Target, the Rieske domain-containing protein from Sphingopyxis macrogoltabida: MTERAMSGEESASATWHSVVDCSAVDSGEAYGAEINGQQIVIFHTEEGFFCTGNLCTHGEAMLSDGLLDGCIVECPLHFAQFDVRTGEALSSPAFIPVSSYPTRIVDEKVEILMPS

Starting binder, a nanobody, with both chains numbered sequentially as shown: QVQLQESGGGLVQAGGSLRLSCAASGRIFAIVLAGWYRQAPGKERELVATINNVGITDYADSVRGRFTIARDNAKNTVYLQMNSLNPEDTAVYYCNAYISEPGALYANEYWGQGTQVTVSS

Folding the sequences together gives this model.
């Protein structure tokens, strides 16, 4: 429980948010959550933890429900593919990419940086 | 090792324009979030502009409408186009980026060394 909200401003407006324990997301799995009103998904890959927007850019499907193969996630509704490391759409013709968020690990939790 | 290289600073008359560049070198997957900060003598470093991987931008009120942040992912480079410069824009400008890279479990934060922008009246 913390009360650091609303204290004065100092520099950049982006804030780190805890999302999930690293141990709660096994390699090859994804974890969907809502942070600051934004639907996001954490992917645990062999190359690390990555975070993107959870909504497929073509509709109401969630990438957390998709098939994760390595660093490629496939949307369950439209079969569009995205590189979870970058948010880049990999289907042809080009699809709209998904937002990506910086990640870090603090106290065994995955945190994401959300700019203002 | 990933590094940020800034360029494009200098001396310009009020009303003029400059374009800053910030190139990321090394093996990276992507620049996840990039920004420009500035620090005038005796003042705190302040955010100027940010841009995420999909091109969503944000600007400090003092520069909105005059400055434009952009990125070229093929070159791993972020730009700040500064138009209608005035003396209050005089500062050292710093590139900042969170970068996704091979071998790291999360995005690492990098800062450039800074480039001086001086606007004469």

Every structure and every binding outcome described here is inferred by computation, not observed in an experiment.

## Trial 1: F29E, V32M, L105M, A107K

What happens when F29E and V32M in CDR1 are combined with L105M and A107K in CDR3?

Result: The combination underperforms the baseline by a wide margin in silico, so the starting design stays. No trustworthy model of the bound variant emerges. In the baseline, binder F29 lies against target E47 and R85, V32 covers S100, Y101 and P102, L105 pairs with F49 through the backbone, and A107 does the same with T103. F29E may hurt by bringing a negative charge near E47, but the four mutations cannot be separated.

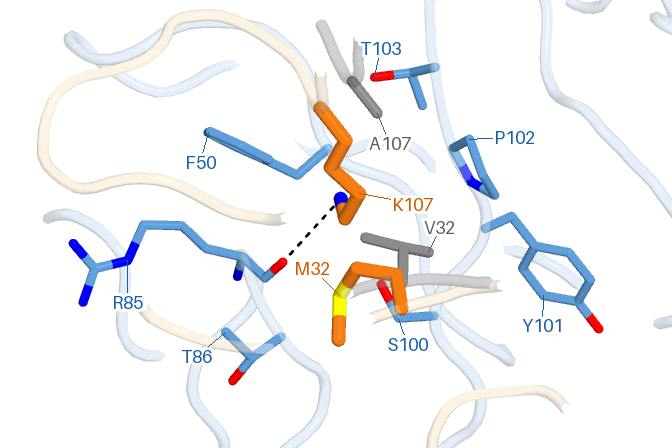
Binder mutations V32M and A107K near target residues S100, Y101, P102 and T103, with the old side chains in gray, the new ones in orange and the target's residues in blue. Each close-up shows one of several predicted models, with close polar atoms joined by dashes; some don't hold up in repeat predictions, and the text doesn't count them.

## Trial 2: F29Y, N53S, V54M, D58Y

Can F29Y in CDR1 work alongside N53S, V54M and D58Y in CDR2?

Result: This is a large predicted loss, and the baseline is unchanged. Again the variant has no reliable predicted pose. Baseline N53 hydrogen-bonds through its side chain to the backbone of target T86, V98 and S100, while its neighbor V54 rests on P97, V98 and S99. Serine is shorter than asparagine and may not keep all those bonds, though the blame could lie with any of the four.

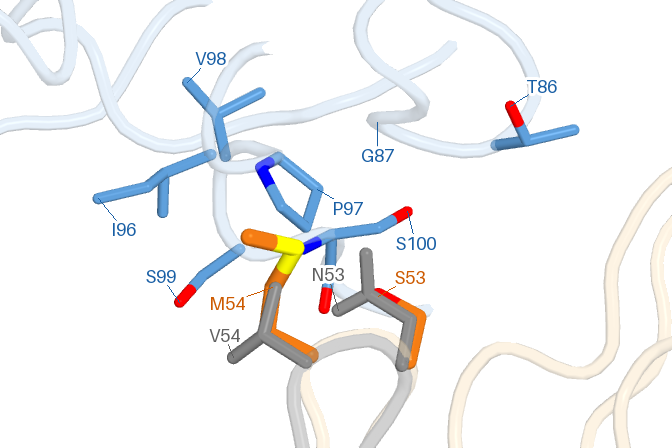
Binder mutations N53S and V54M, laid onto the earlier design's pose, near target residues T86, P97, V98, S99 and S100.

## Trial 3: I56V

Does it matter if CDR2 residue I56 becomes a slightly smaller valine?

Result: By the score, the variant is level with the baseline, which is kept. I56 only grazes target S99, and V56 has no lasting contact at all. With so little at stake, a small change between two nonpolar side chains would be expected to count for little.

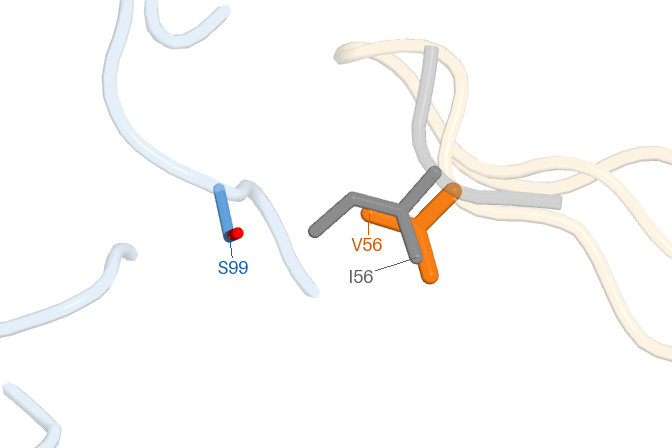
Binder mutation I56V near target residue S99.

## Trial 4: V32A, N53T, L105S, Y106T

What if all three CDRs change at once, with V32A in CDR1, N53T in CDR2, and L105S and Y106T in CDR3?

Result: The variant is far inferior by the score, and the starting design remains the baseline. Its binding pose cannot be modelled with confidence. Three of the mutations shrink nonpolar or aromatic side chains: V32, L105, which sits on target G48, and Y106, which covers T103, R104 and I105. Lost nonpolar contact is a plausible cause, but the trial does not show which mutation matters most.

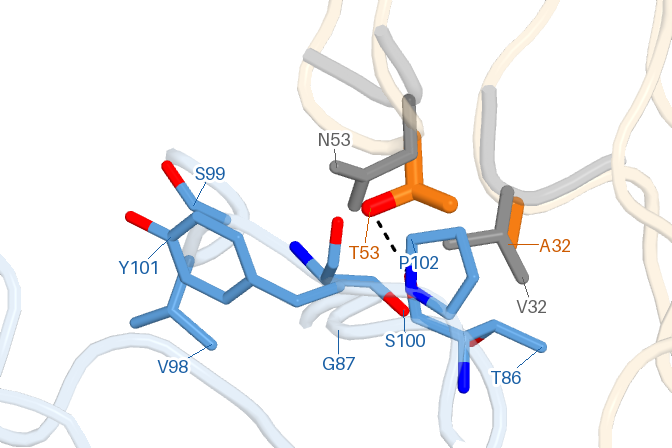
Binder mutations V32A and N53T near target residues T86, V98, S99, S100, Y101 and P102.

## Trial 5: A107R

How does CDR3 position 107 respond to a long, positively charged side chain?

Result: A107R underperforms the baseline in silico and is not carried forward. R107 gains hydrogen bonds to target S100 and to the backbone of V84, R85 and Y101. However, the pose shifts: binder L105 loses its backbone pairing with F49, and Y106 no longer rests on T103. The new polar contacts apparently do not repay that disruption.

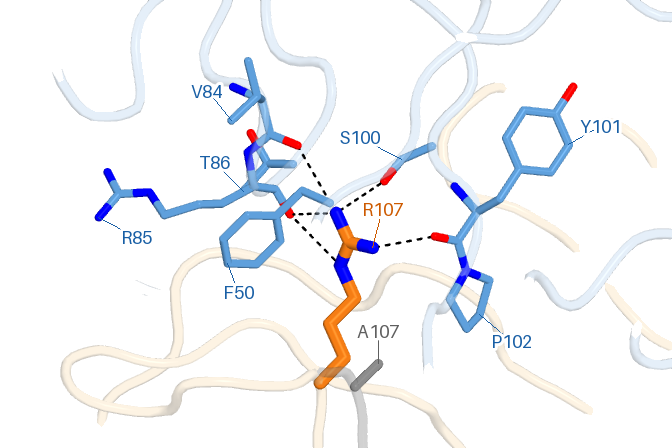
Binder mutation A107R near target residues V84, R85, S100, Y101 and P102.

## Trial 6: A30L, Y98S, S100W, L105K

What do A30L in CDR1 and Y98S, S100W and L105K in CDR3 do together?

Result: They bring a severe predicted loss, leaving the baseline in place. No dependable complex is predicted. Baseline Y98 lies against target W16, P102 and L113, a largely nonpolar patch that small, polar serine probably fills poorly. A30 touches T86, and S100 hydrogen-bonds to the backbone of R85. All these contacts are put at risk together, so no single mutation can be singled out.

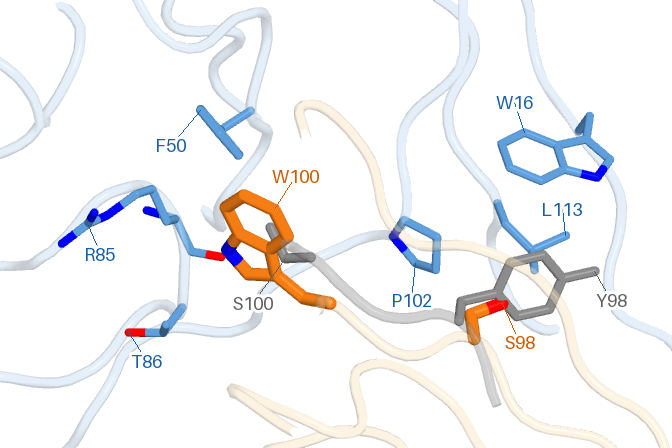
Binder mutations Y98S and S100W near target residues W16, F50, R85, P102 and L113.

## Trial 7: V32A

Is valine's extra bulk at CDR1 position 32 useful, or will alanine do?

Result: Alanine is inferior by the score, so V32 stays in the baseline. A32 still meets target P102 but gives up S100 and Y101, and binder V54 loses its contact with S99. The likely reason is simple: a smaller side chain covers less surface.

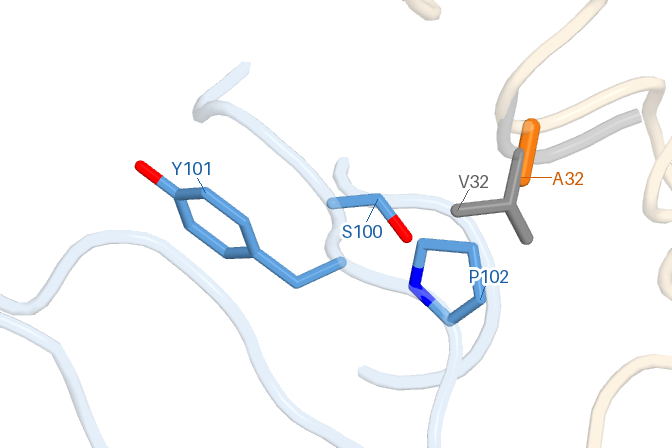
Binder mutation V32A near target residues S100, Y101 and P102.

## Trial 8: N53Y

Can a large aromatic side chain replace N53 in CDR2?

Result: N53Y alone underperforms by a wide margin in silico, and the baseline holds. The bound pose is no longer predicted reliably. Tyrosine is much bulkier than asparagine and lacks its amide group, so it probably cannot reproduce the hydrogen bonds to the backbone of target T86, V98 and S100.

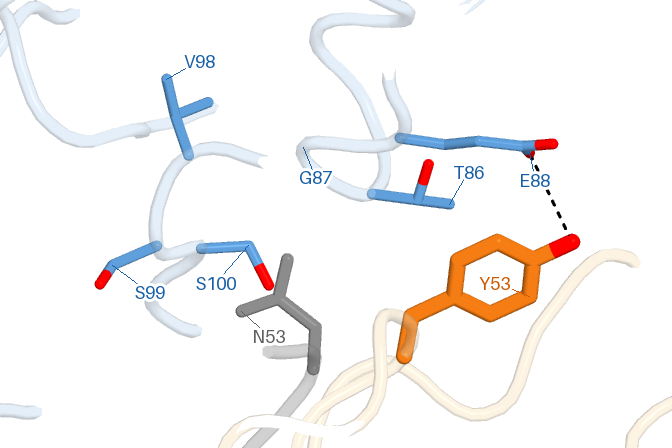
Binder mutation N53Y near target residues T86, V98, S99 and S100.

## Trial 9: D58Y

Position 58, in CDR2, has no steady target contact in the baseline. Is it free to become tyrosine?

Result: No, D58Y is a predicted loss, and aspartate is retained. Y58 merely grazes target S13. The contacts do not explain why the score falls.

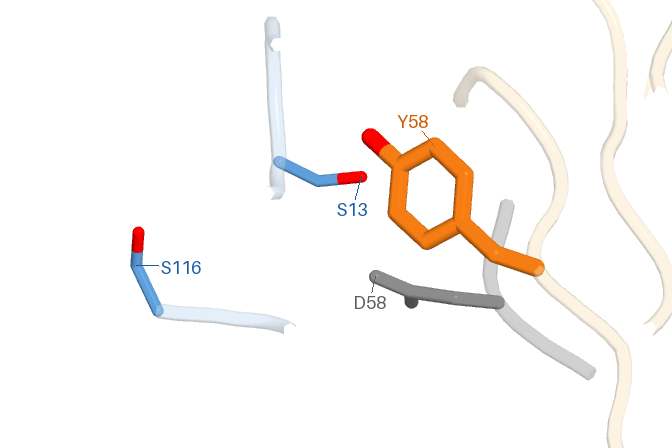
Binder mutation D58Y near target residues S13 and S116.

## Trial 10: Y106R

What follows when CDR3 residue Y106 becomes arginine?

Result: Y106R outperforms the baseline by a wide margin in silico and becomes the new baseline. The contacts give no obvious reason. Y106 rests on target T103, R104 and I105, whereas R106 only brushes F50, T103 and R104. As the pose shifts, binder L105 gains contact with E47 but loses its backbone pairing with F49, and A107 leaves P102.

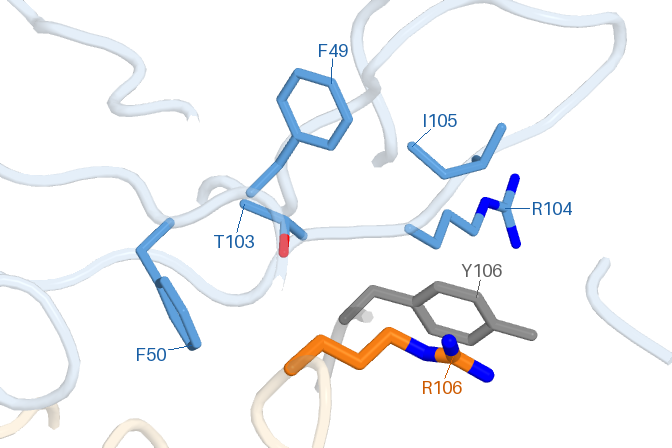
Binder mutation Y106R near target residues F50, T103, R104 and I105.

## Trial 11: V32N

With R106 in place, can CDR1 position 32 accept a polar side chain?

Result: V32N is far inferior by the score, and the baseline keeps valine. N32 gains a hydrogen bond to target S100 but loses the nonpolar contacts with S100, Y101 and P102. The pose moves, and binder V54 again lets go of S99. One polar contact seems a poor exchange for that nonpolar cover.

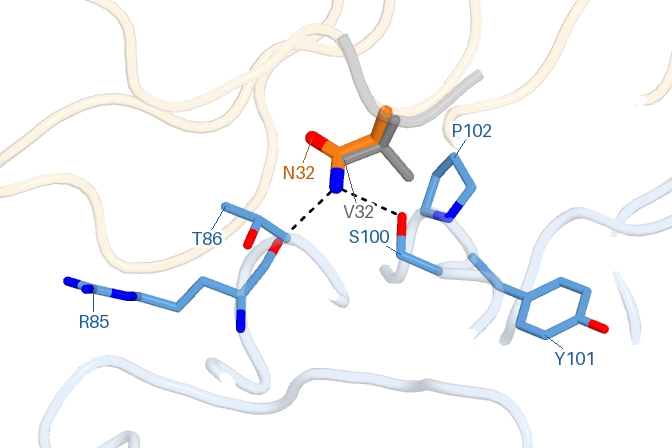
Binder mutation V32N near target residues S100, Y101 and P102.

## Trial 12: V54F

Does a larger, aromatic side chain suit CDR2 position 54?

Result: V54F is a large predicted loss, so V54 stays. The model no longer settles on a credible pose. V54 lies against target P97, V98 and S99, and phenylalanine may simply be too big for the space valine occupies.

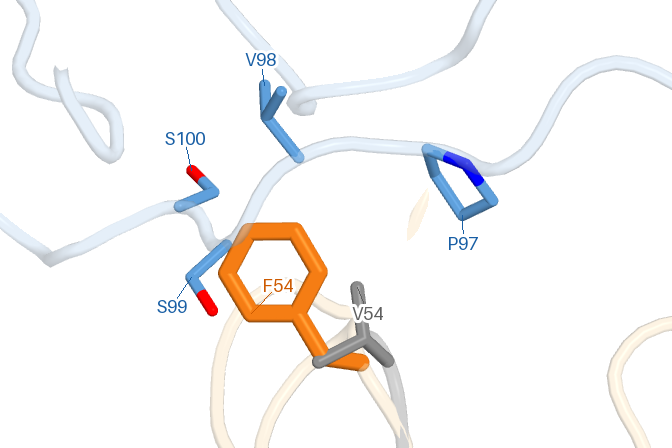
Binder mutation V54F, laid onto the earlier design's pose, near target residues P97, V98 and S99.

## Trial 13: L33R, S100Y, L105P, R106Y

What if L33R in CDR1 joins S100Y, L105P and R106Y in CDR3?

Result: The set underperforms the baseline by a wide margin in silico and is dropped. Its pose cannot be trusted. Baseline L33 rests on target P102 and L113, where a charged arginine is probably a poor match, and proline at 105 could disturb the loop's backbone. The individual effects remain unknown.

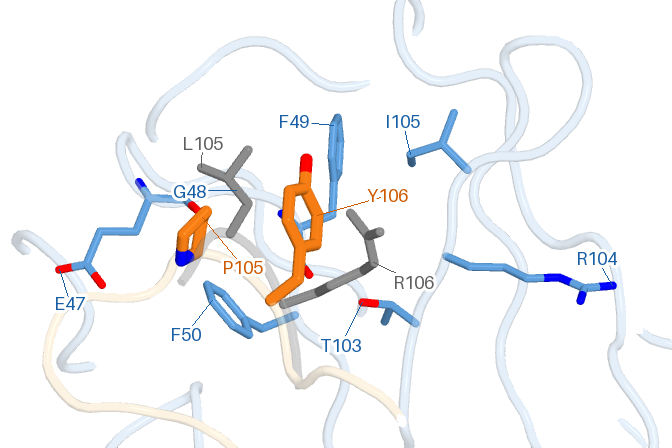
Binder mutations L105P and R106Y, laid onto the earlier design's pose, near target residues E47, F49, F50, T103 and R104.

## Trial 14: N52L

CDR2 residue N52 only grazes target S99. What does leucine do there?

Result: N52L is superior by the score and joins the baseline. L52 lies against target Y101 and P115, and binder L33 also picks up P115. Leucine's nonpolar side chain plausibly suits this patch better than asparagine does.

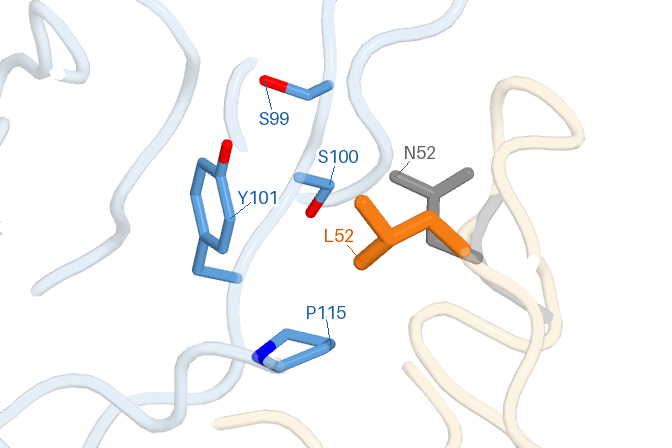
Binder mutation N52L near target residues S99, Y101 and P115.

## Trial 15: R106Y

Now that L52 is present, does returning CDR3 position 106 to tyrosine help?

Result: R106Y is a predicted loss, so the baseline retains arginine. Y106 rests on target T103, while R106 only brushes F50, T103 and R104. Firmer contact at this one residue therefore does not bring a better score, and the contacts do not say why.

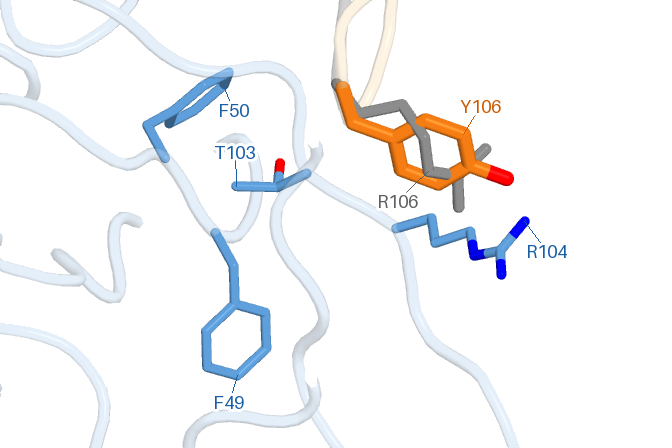
Binder mutation R106Y near target residues F50, T103 and R104.

## Trial 16: A30L, D58E, Y98R, A104T

How do A30L in CDR1, D58E in CDR2, and Y98R and A104T in CDR3 fare together?

Result: They are far inferior by the score, and the baseline stands. No convincing bound pose is found. Y98R replaces an aromatic side chain at target W16, P102 and L113 with a charged one, a likely weakness, but three other mutations accompany it.

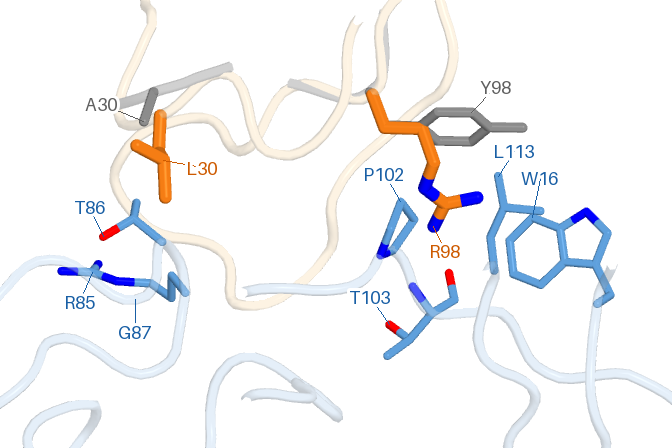
Binder mutations A30L and Y98R, laid onto the earlier design's pose, near target residues W16, T86, P102 and L113.

## Trial 17: L52N, D58N, R106Y, A107D

What if L52N and R106Y restore the starting residues while D58N in CDR2 and A107D in CDR3 introduce new ones?

Result: The combination outperforms the baseline in silico and replaces it. D107 hydrogen-bonds to target T103 through both its side chain and its backbone, and touches P102. Y106 again covers T103, R104 and I105, and binder F29 gains E47 and F50. In return, L33 loses L113 and P115, and binder L47 loses S13. The dense bonding at T103 may explain the gain, but the mutations are not tested separately.

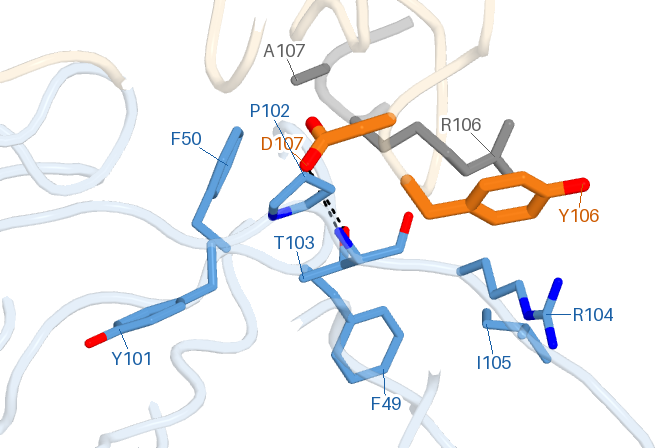
Binder mutations R106Y and A107D near target residues F50, P102, T103, R104 and I105.

The last variant is the overall best, far superior to the starting design by the score. It differs from the start only at N58 and D107: QVQLQESGGGLVQAGGSLRLSCAASGRIFAIVLAGWYRQAPGKERELVATINNVGITNYADSVRGRFTIARDNAKNTVYLQMNSLNPEDTAVYYCNAYISEPGALYDNEYWGQGTQVTVSS

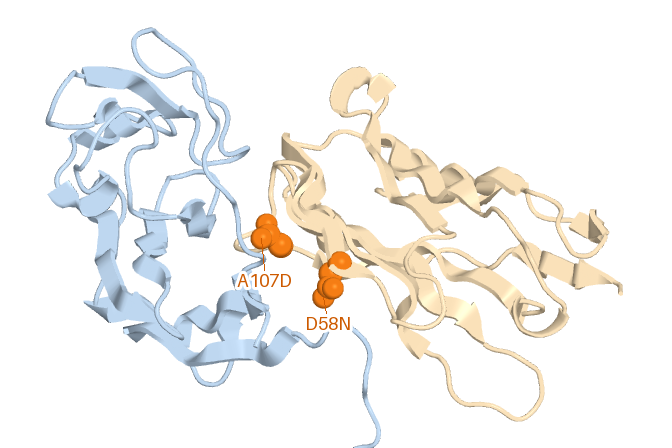
The whole final complex, with the target in pale blue, the binder in pale orange and the side chains that differ from the start as orange spheres.

## What this target wants from a binder

The predictions favor a compact, nonpolar side chain at binder position 32, facing target S100, Y101 and P102: alanine and asparagine both score worse alone. Asparagine suits position 53, where it bonds to the backbone of T86, V98 and S100; tyrosine fails there alone, and serine and threonine appear only in failed combinations. Valine suits position 54, beside P97 and S99, where phenylalanine is too much.

In CDR3, keeping Y98 against W16, P102 and L113 looks sensible, as does keeping L105 near F49, though their replacements are tried only in groups. At position 107, arginine scores worse alone, while aspartate belongs to the best design and bonds to T103. Its separate contribution is unproven.

Some positions depend on their surroundings. R106 and L52 each help when introduced alone, yet the best design has Y106 and N52 alongside D107 and N58. At position 58, tyrosine is best avoided, while asparagine is supported only as part of the winning set.

Overall, the predictions favor preserving the nonpolar contacts and the N53 bonds, and avoiding oversized CDR2 side chains at 53 and 54. They also caution against counting contacts: R107 gains hydrogen bonds and scores worse, while R106 loses firm contacts and scores better.